The starting design was a 63-residue minibinder that laid two helices across a C40 family peptidase from Membranihabitans, meeting several target loops and the edge of a helix.

Target sequence: MTTLLRYIFLFALATTLFHCSPKVKSVGHSKENSNVRQEVVATAYDQVGAPYRYGGASNKGFDCSGLVYYSFVKHNFTLPRTAHDMMNYGKKVDRQKVMPGDLAFFKNVGRKIDHVAIVYKTDKTGVWLLHSTTSKGVVLQSLDESKYWSKRLVQFNRIISDQAL

Starting binder: MPENLDNMTEEDLQARLGQIRDAMQKEVRELEAKGASEEEVMEVVHEYEFMMGETKKLYDESQ

In silico complex, binder last:
């Protein structure tokens, strides 16, 4: 009854680092960006099960870019509203370097970018997507186990940099 | 239809898109319950997505 508890347990693993903490003042910067990535991803994940809605960007329903827009704007990021325009924002990232909070762009139906997903995580099985789809609403889905989405992937972009702004 | 679709409101658009989506989701559930492949399911999804796109075009043209 509780197969979901296995995945929650993995997030509870605390790391203890035996580091001398001299007067180094840069530690908070990397943690702040890492925390923000996790917060954006958690905001999107909380919407799993929400219905698809054309033009939607609220918990009453999302289109694909509406989920991304909602999740990023809630954490004070500025993004354009459409998948097509989002592709021109941020930096292109090689697939091997993607991390949670990166965006995946697809040509779903037409010749132009018309679908976008949030990278939820990467693991041994590959890349996992959070996205709102017309057929299932907001779902978590394996990119690598989907021949359909794998064939349609165009690129990944990074919005939340780990470097100082 | 007695009135031209040119008078379509955003609420009318959402209702029509919702009807198309609901029909699609029912058919997808039935296909998946029968063990249909992802490709078979997505062919059906594409047909419904085409109808949604045409409905949106009619709405945009009516504004």
């Amino acid at each position: 009854m509780t197969t979901l508890l296995r995945y929650i347990f993995l997030f509870a693993l605390a790391t203890t680092l035996f580091h001398c903490s001299p007067k180094v003042k840069s530690v908070g910067h990397s943690k702040e960006n890492s925390n923000v990535r996790q917060e954006v991803v958690a905001t999107a994940y909380d919407q799993v099960g929400a219905p698809y809605r054309y033009g939607g960007a609220s918990n009453k329903g999302f289109d694909c870019s509406g989920l991304v827009y909602y999740s990023f704007v809630k954490h004070n990021f500025t993004l354009p509203r459409t998948a097509h325009d989002m592709m021109n924002y941020g930096k292109k990232v090689d697939r091997q370097k993607v991390m949670p909070g990166d965006l995946a762009f697809f040509k779903n139906v037409g010749r132009k970018i018309d679908h976008v997903a949030i990278v939820y995580k990467t693991d041994k099985t590959g890349v996992w997507l959070l996205h709102s789809t017309t057929s299932k609403g907001v779902v978590l889905q394996s990119l690598d186990e989907s021949k359909y989405w794998s064939k349609r992937l165009v690129q990944f972009n990074r919005i939340i940099s780990d470097q100082a702004l | 239809m007695p009135e031209n679709l040119d008078n379509m409101t955003e609420e009318d658009l959402q209702a029509r898109l919702g009807q198309i989506r609901d029909a699609m989701q029912k058919e997808v559930r039935e296909l998946e319950a029968k063990g249909a492949s992802e490709e078979e399911v997505m062919e059906v999804v594409h047909e419904y997505e085409f109808m949604m796109g045409e409905t949106k075009k009619l709405y945009d043209e009516s504004q």

The binder's first helix ran from the target's Tyr52–Tyr54 loop to its Thr134–Lys136 stretch. The second returned from target Tyr148, past Thr134, to Tyr54. Each mutant was built on the running best, initially this design, and compared with it. All structures and effects here are computed predictions, untested by experiment.

The first swap was Q14F. In the binder's first helix, Gln14 rested against target Arg53 and hydrogen-bonded to the Tyr54 backbone. Set against the running best, the mutant was predicted to bind less well. Phe14 touched target Tyr54, but its ring could not replace the hydrogen bond and the Arg53 contact disappeared, which probably explained the decline.

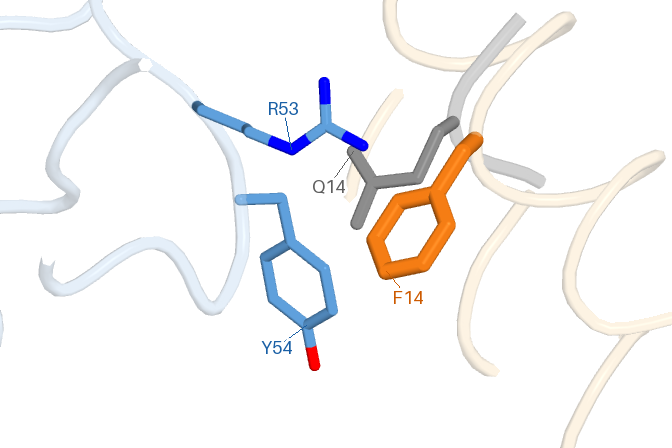
Q14F beside target Arg53 and Tyr54, with the old side chain gray, the new one orange and target residues blue. Throughout, dashed lines are the polar contacts of just the one model drawn; the text follows the consensus of the predictions, so the two can differ.

Next came R21H with K56Y. Binder Arg21 lay against target Tyr52 and hydrogen-bonded to its backbone, while Lys56, on the second helix, touched target Tyr54. Introducing the pair left predicted affinity about unchanged, and neither swap was kept. Both new rings preserved the packing, and His21 bonded to the target's Thr134 backbone instead. Gains elsewhere, including a bond from binder Glu38 to target Gln141, may have offset the backbone bonds lost by binder Gln14 and Gln25.

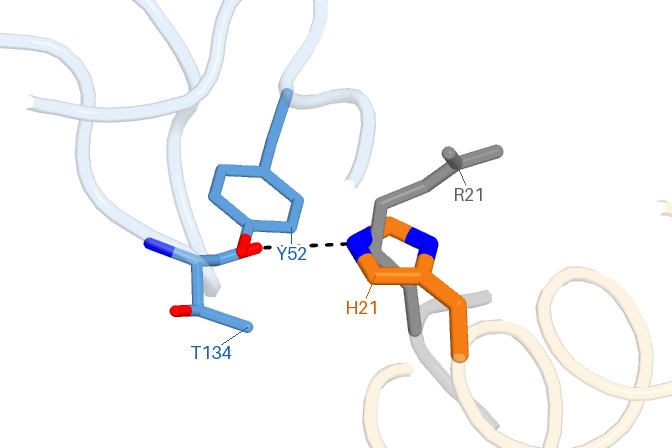
R21H with target Tyr52 and Thr134.

Q14M returned to the glutamine that met target Arg53 and the Tyr54 backbone. This mutant was expected to bind less tightly than the running best. Met14 touched both residues but made no hydrogen bond. As with phenylalanine, nonpolar contact seemed a poor substitute for the amide.

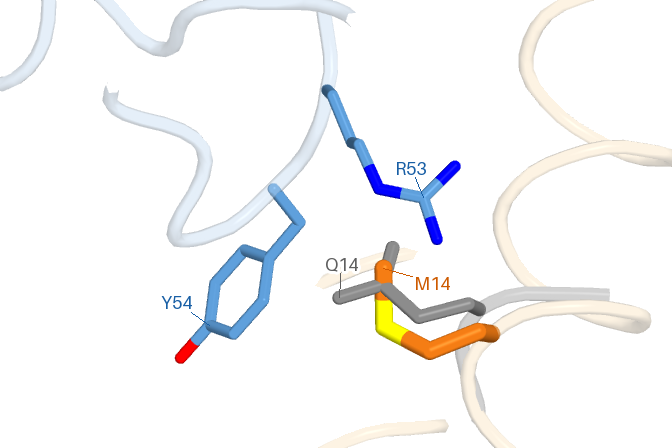
Q14M with target Arg53 and Tyr54.

M24F was paired with E39M. Met24, in the binder's first helix, nestled against target Thr134 and Ser135; Glu39, in the second, had no steady partner. Modelled binding was far inferior to that of the running best. The mutant could not be placed reliably, so its contacts offered no explanation. A rigid ring may have fitted badly where flexible methionine had sat, but the swaps were not separated.

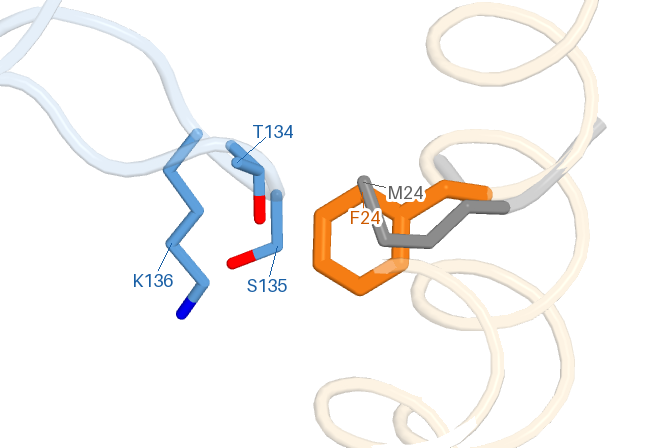
M24F, overlaid on the earlier design's pose, near target Thr134, Ser135 and Lys136.

H46D changed a histidine midway along the binder's second helix, which touched target Val109 and Tyr148 and hydrogen-bonded to the latter. The swap increased predicted affinity, and this mutant became the running best. Asp46 retained those contacts and added a salt bridge to target Arg152. That charge pairing probably outweighed the loss of binder Arg21's bond to the target backbone.

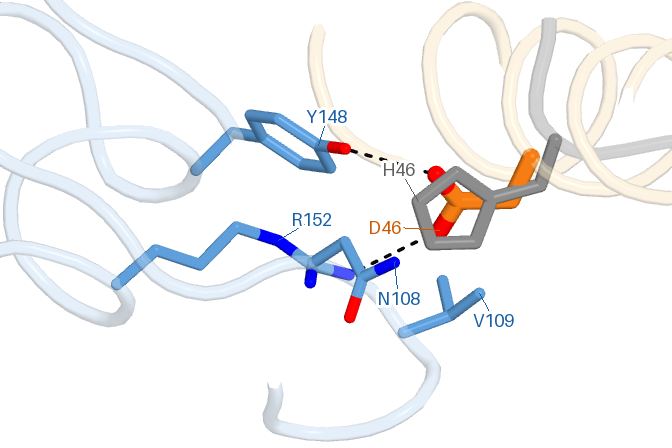
H46D among target Asn108, Val109, Tyr148 and Arg152.

Q14V and M42V followed, replacing the binder's glutamine at target Arg53 and Tyr54 and a second-helix methionine lying against target Tyr148. The mutant was expected to bind far less tightly than the running best. No dependable arrangement emerged. Valine is short, lacks a hydrogen-bonding side chain and suits helices poorly, so either swap could have contributed.

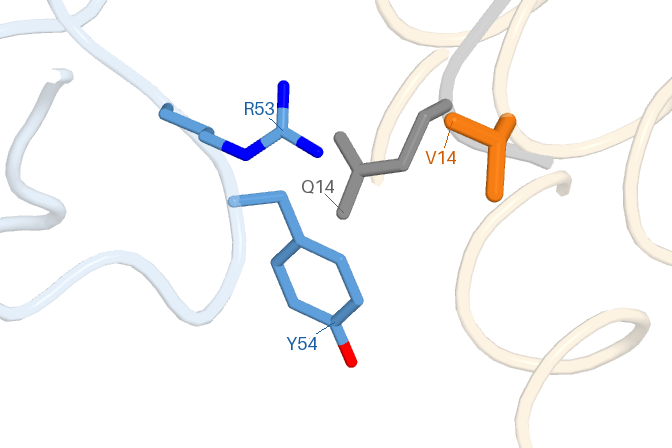
Q14V, overlaid on the earlier design's pose, near target Arg53 and Tyr54.

The next mutant combined E38D and K56Y. Binder Glu38 hydrogen-bonded to target Ser146 and the backbone of Lys147 and Tyr148, while binder Lys56 touched target Tyr54. Against the running best, its computed binding was far inferior. Its position on the target was uncertain. Since K56Y had been tolerated in another pairing, suspicion fell on aspartate, perhaps one carbon too short to sustain those bonds.

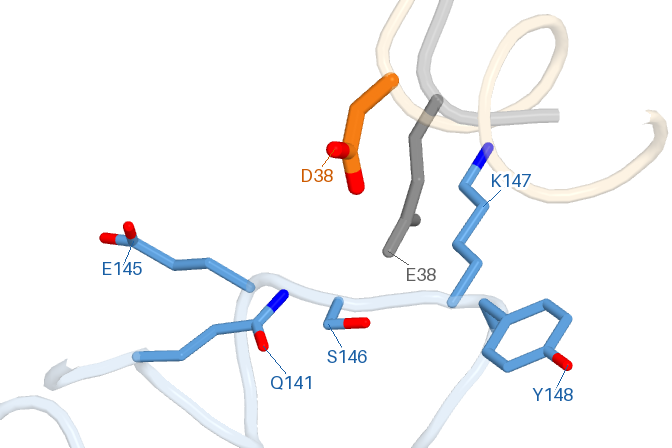
E38D with target Gln141, Glu145, Ser146, Lys147 and Tyr148.

Q25S came with D46P. Binder Gln25 bonded to the target's Thr134 backbone and touched Ser135; binder Asp46 engaged target Val109, Tyr148 and Arg152. Together the swaps sharply decreased predicted affinity. Ser25 bonded to the target's Ser135 backbone instead, and Pro46 kept only its packing against Tyr148. A new salt bridge from binder Glu39 to target Lys147 apparently could not compensate, and proline may also have strained the helix.

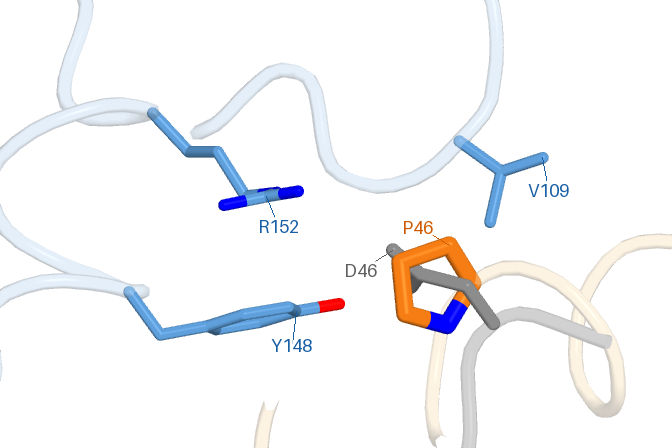
D46P with target Val109, Tyr148 and Arg152.

E49H was then tried with K56Y. On the binder's second helix, Glu49 touched and hydrogen-bonded to target Thr134, and Lys56 met target Tyr54. Binding was expected to be much weaker than for the running best. There was no trustworthy pose to interpret. Histidine's ring may have fitted poorly beside Thr134, although its effect was not isolated.

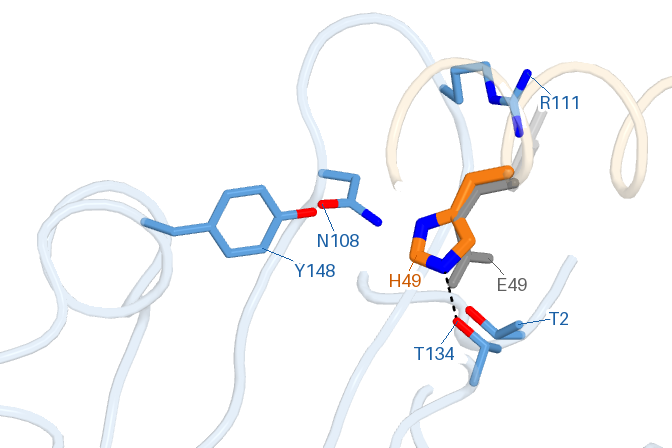
E49H with target residues including Asn108, Arg111, Thr134 and Tyr148.

Another mutant carried A15S and K56E. Binder Ala15, in the first helix, had no steady target contact, whereas Lys56 leaned on target Tyr54. Predicted binding was superior to that of the running best, and both swaps were carried forward. Ser15 found no partner and Glu56 still touched Tyr54, so contacts did not explain the gain. Removing a positive charge near target Lys112 may have helped, though serine could also have played a part.

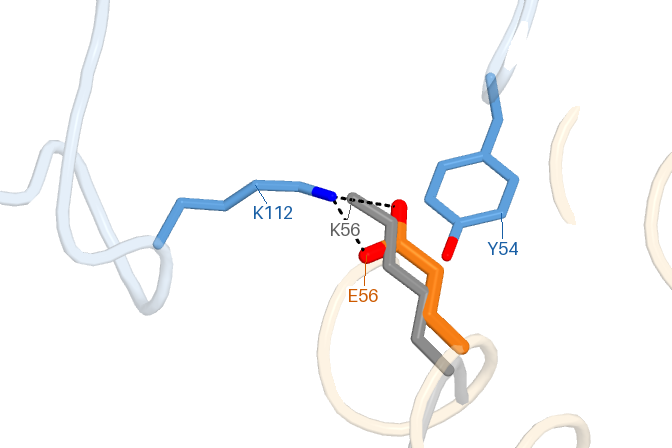
K56E with target Tyr54 and Lys112.

E49N and T55I both altered the second helix. Binder Glu49 still met target Thr134, and its backbone now bonded to target Arg111; binder Thr55 had no regular partner. Introducing the pair increased modelled affinity, giving a new running best. Asn49 kept the packing and hydrogen bond at Thr134 but lost the Arg111 bond, Ile55 stayed off the interface, and binder Asp60 gained a hydrogen bond to target Tyr54. The helix may have settled more favorably, through either swap or both.

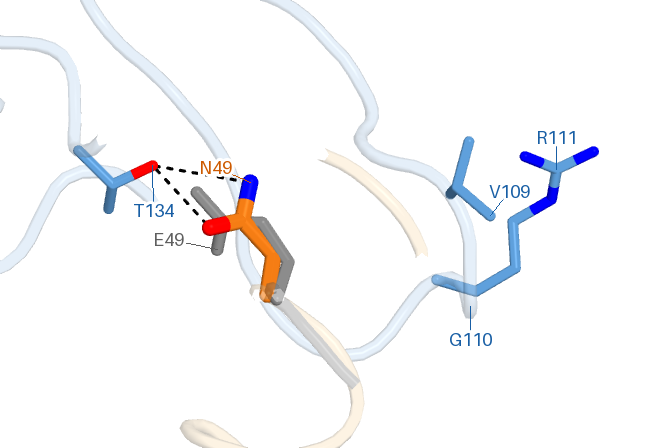
E49N with target Val109, Gly110, Arg111 and Thr134.

L13K replaced a first-helix leucine that rested on target Tyr54. The mutant was expected to bind far less tightly than the running best. Lys13 only grazed the ring. Because this swap stood alone, it suggested that hydrophobic cover for Tyr54 mattered here and that a charged chain, preferring water, supplied it poorly.

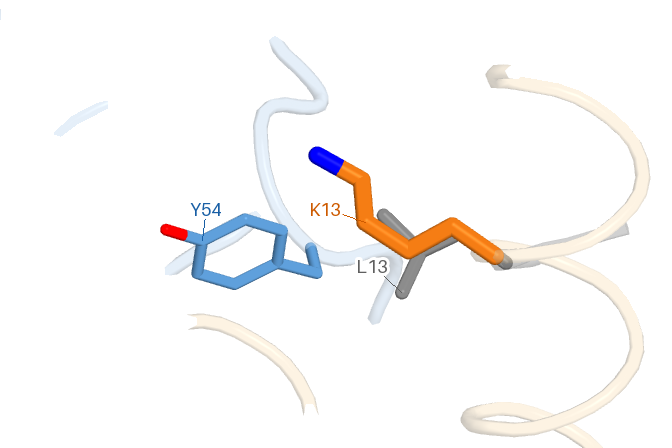
L13K beside target Tyr54.

E56I changed the binder's glutamate lying against that same target tyrosine. In the prediction, its binding was indistinguishable from that of the running best, so Glu56 stayed. Ile56 maintained the packing, while binder Asp60 lost its bond to Tyr54. A negative charge at position 56 therefore seemed dispensable.

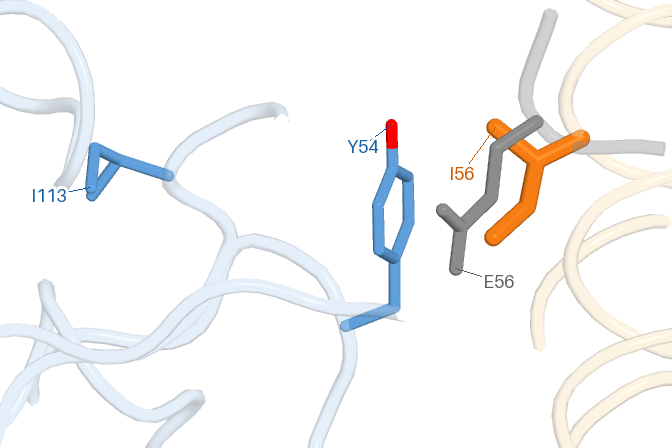
E56I with target Tyr54 and Ile113.

M52Y was combined with E54I. By now, in the binder's second helix, Met52 touched target Thr134 and Glu54 formed a salt bridge with target Lys112. The swaps greatly decreased predicted affinity. The new tyrosine lay against target Tyr52 and Tyr54 instead, the salt bridge vanished, and binder Leu13, Arg21 and Glu38 each lost packing, although binder Tyr59 reached target Tyr54. Lost charge pairing, displacement by the larger ring, or both could have been responsible.

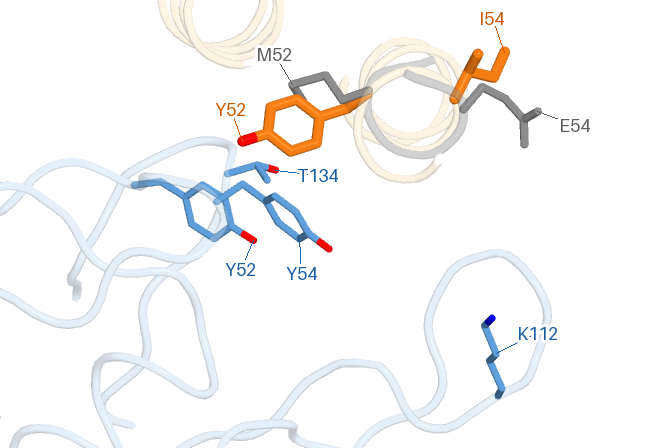
Binder swaps M52Y and E54I with target Tyr52, Tyr54, Lys112 and Thr134.

M42Y and E56R altered opposite ends of the second helix, where binder Met42 touched target Tyr148 and binder Glu56 touched target Tyr54. The mutant was expected to bind much more weakly than the running best. Both contacts survived, and Tyr42 even added packing and a hydrogen bond to target Trp149. However, binder Glu38 no longer rested on Tyr148, and binder Asp60 lost its bond to Tyr54. Extra bulk or a restored positive charge near target Lys112 may have cost more than the new contacts supplied.

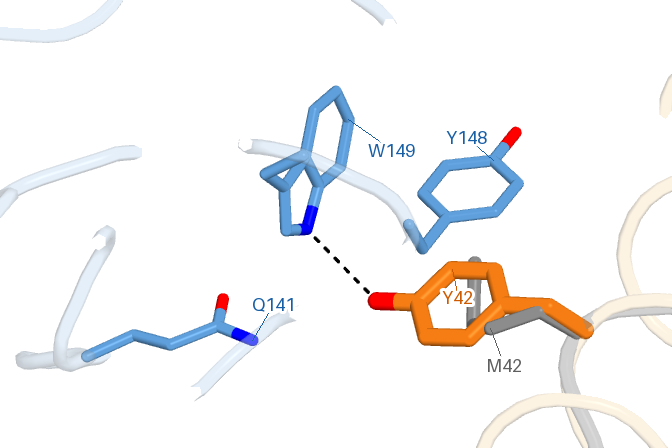
M42Y with target Gln141, Tyr148 and Trp149.

Q25L replaced the first-helix glutamine that bonded to the target's Thr134 backbone and touched Ser135. Compared with the running best, its predicted binding was far inferior. The mutant had no convincing placement on the target. Leucine is similar in size but has no amide, so losing the hydrogen bond was a plausible cause.

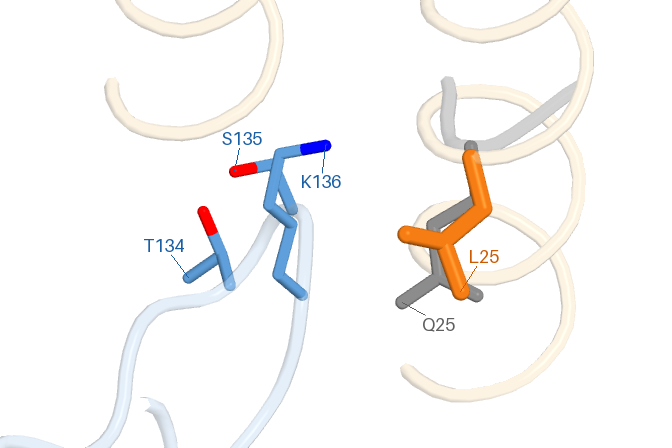
Q25L, overlaid on the earlier design's pose, near target Thr134, Ser135 and Lys136.

The best design overall carried A15S, H46D, E49N, T55I and K56E. It was predicted to bind far better than the start, with a confidently modelled interface.

Final binder: MPENLDNMTEEDLQSRLGQIRDAMQKEVRELEAKGASEEEVMEVVDEYNFMMGEIEKLYDESQ

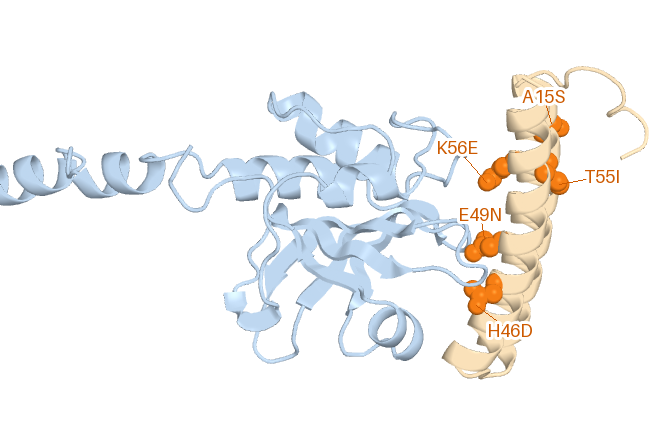
The final complex, with the target pale blue, the binder pale orange and side chains that differ from the start as orange spheres.

The predictions favored a binder that combined nonpolar cover for the target's tyrosines with polar side chains reaching its backbone. Binder Leu13 and Leu17 covered target Tyr54, Met42 met target Tyr148, and Met24 and Met52 lay against target Thr134. Binder Gln14, Arg21, Gln25 and Glu38 supplied the backbone bonds, while Asn49 and Asp60 bonded to target Thr134 and Tyr54. Acidic residues suited the target's positive charges: binder Asp46 paired with Arg152, the only gain traced to a single swap, and binder Glu32 and Glu54 paired with Lys136 and Lys112. Binder position 56 accepted glutamate or isoleucine.

The predictions argued most directly against nonpolar replacements for binder Gln14 or Gln25, and against lysine at position 13. With less certainty, because the swaps came in pairs, they also disfavored shortening Glu38 or Met42, proline at 46, rings at 24, 42, 49 or 52, losing the acid at 54, and a positive charge at 56.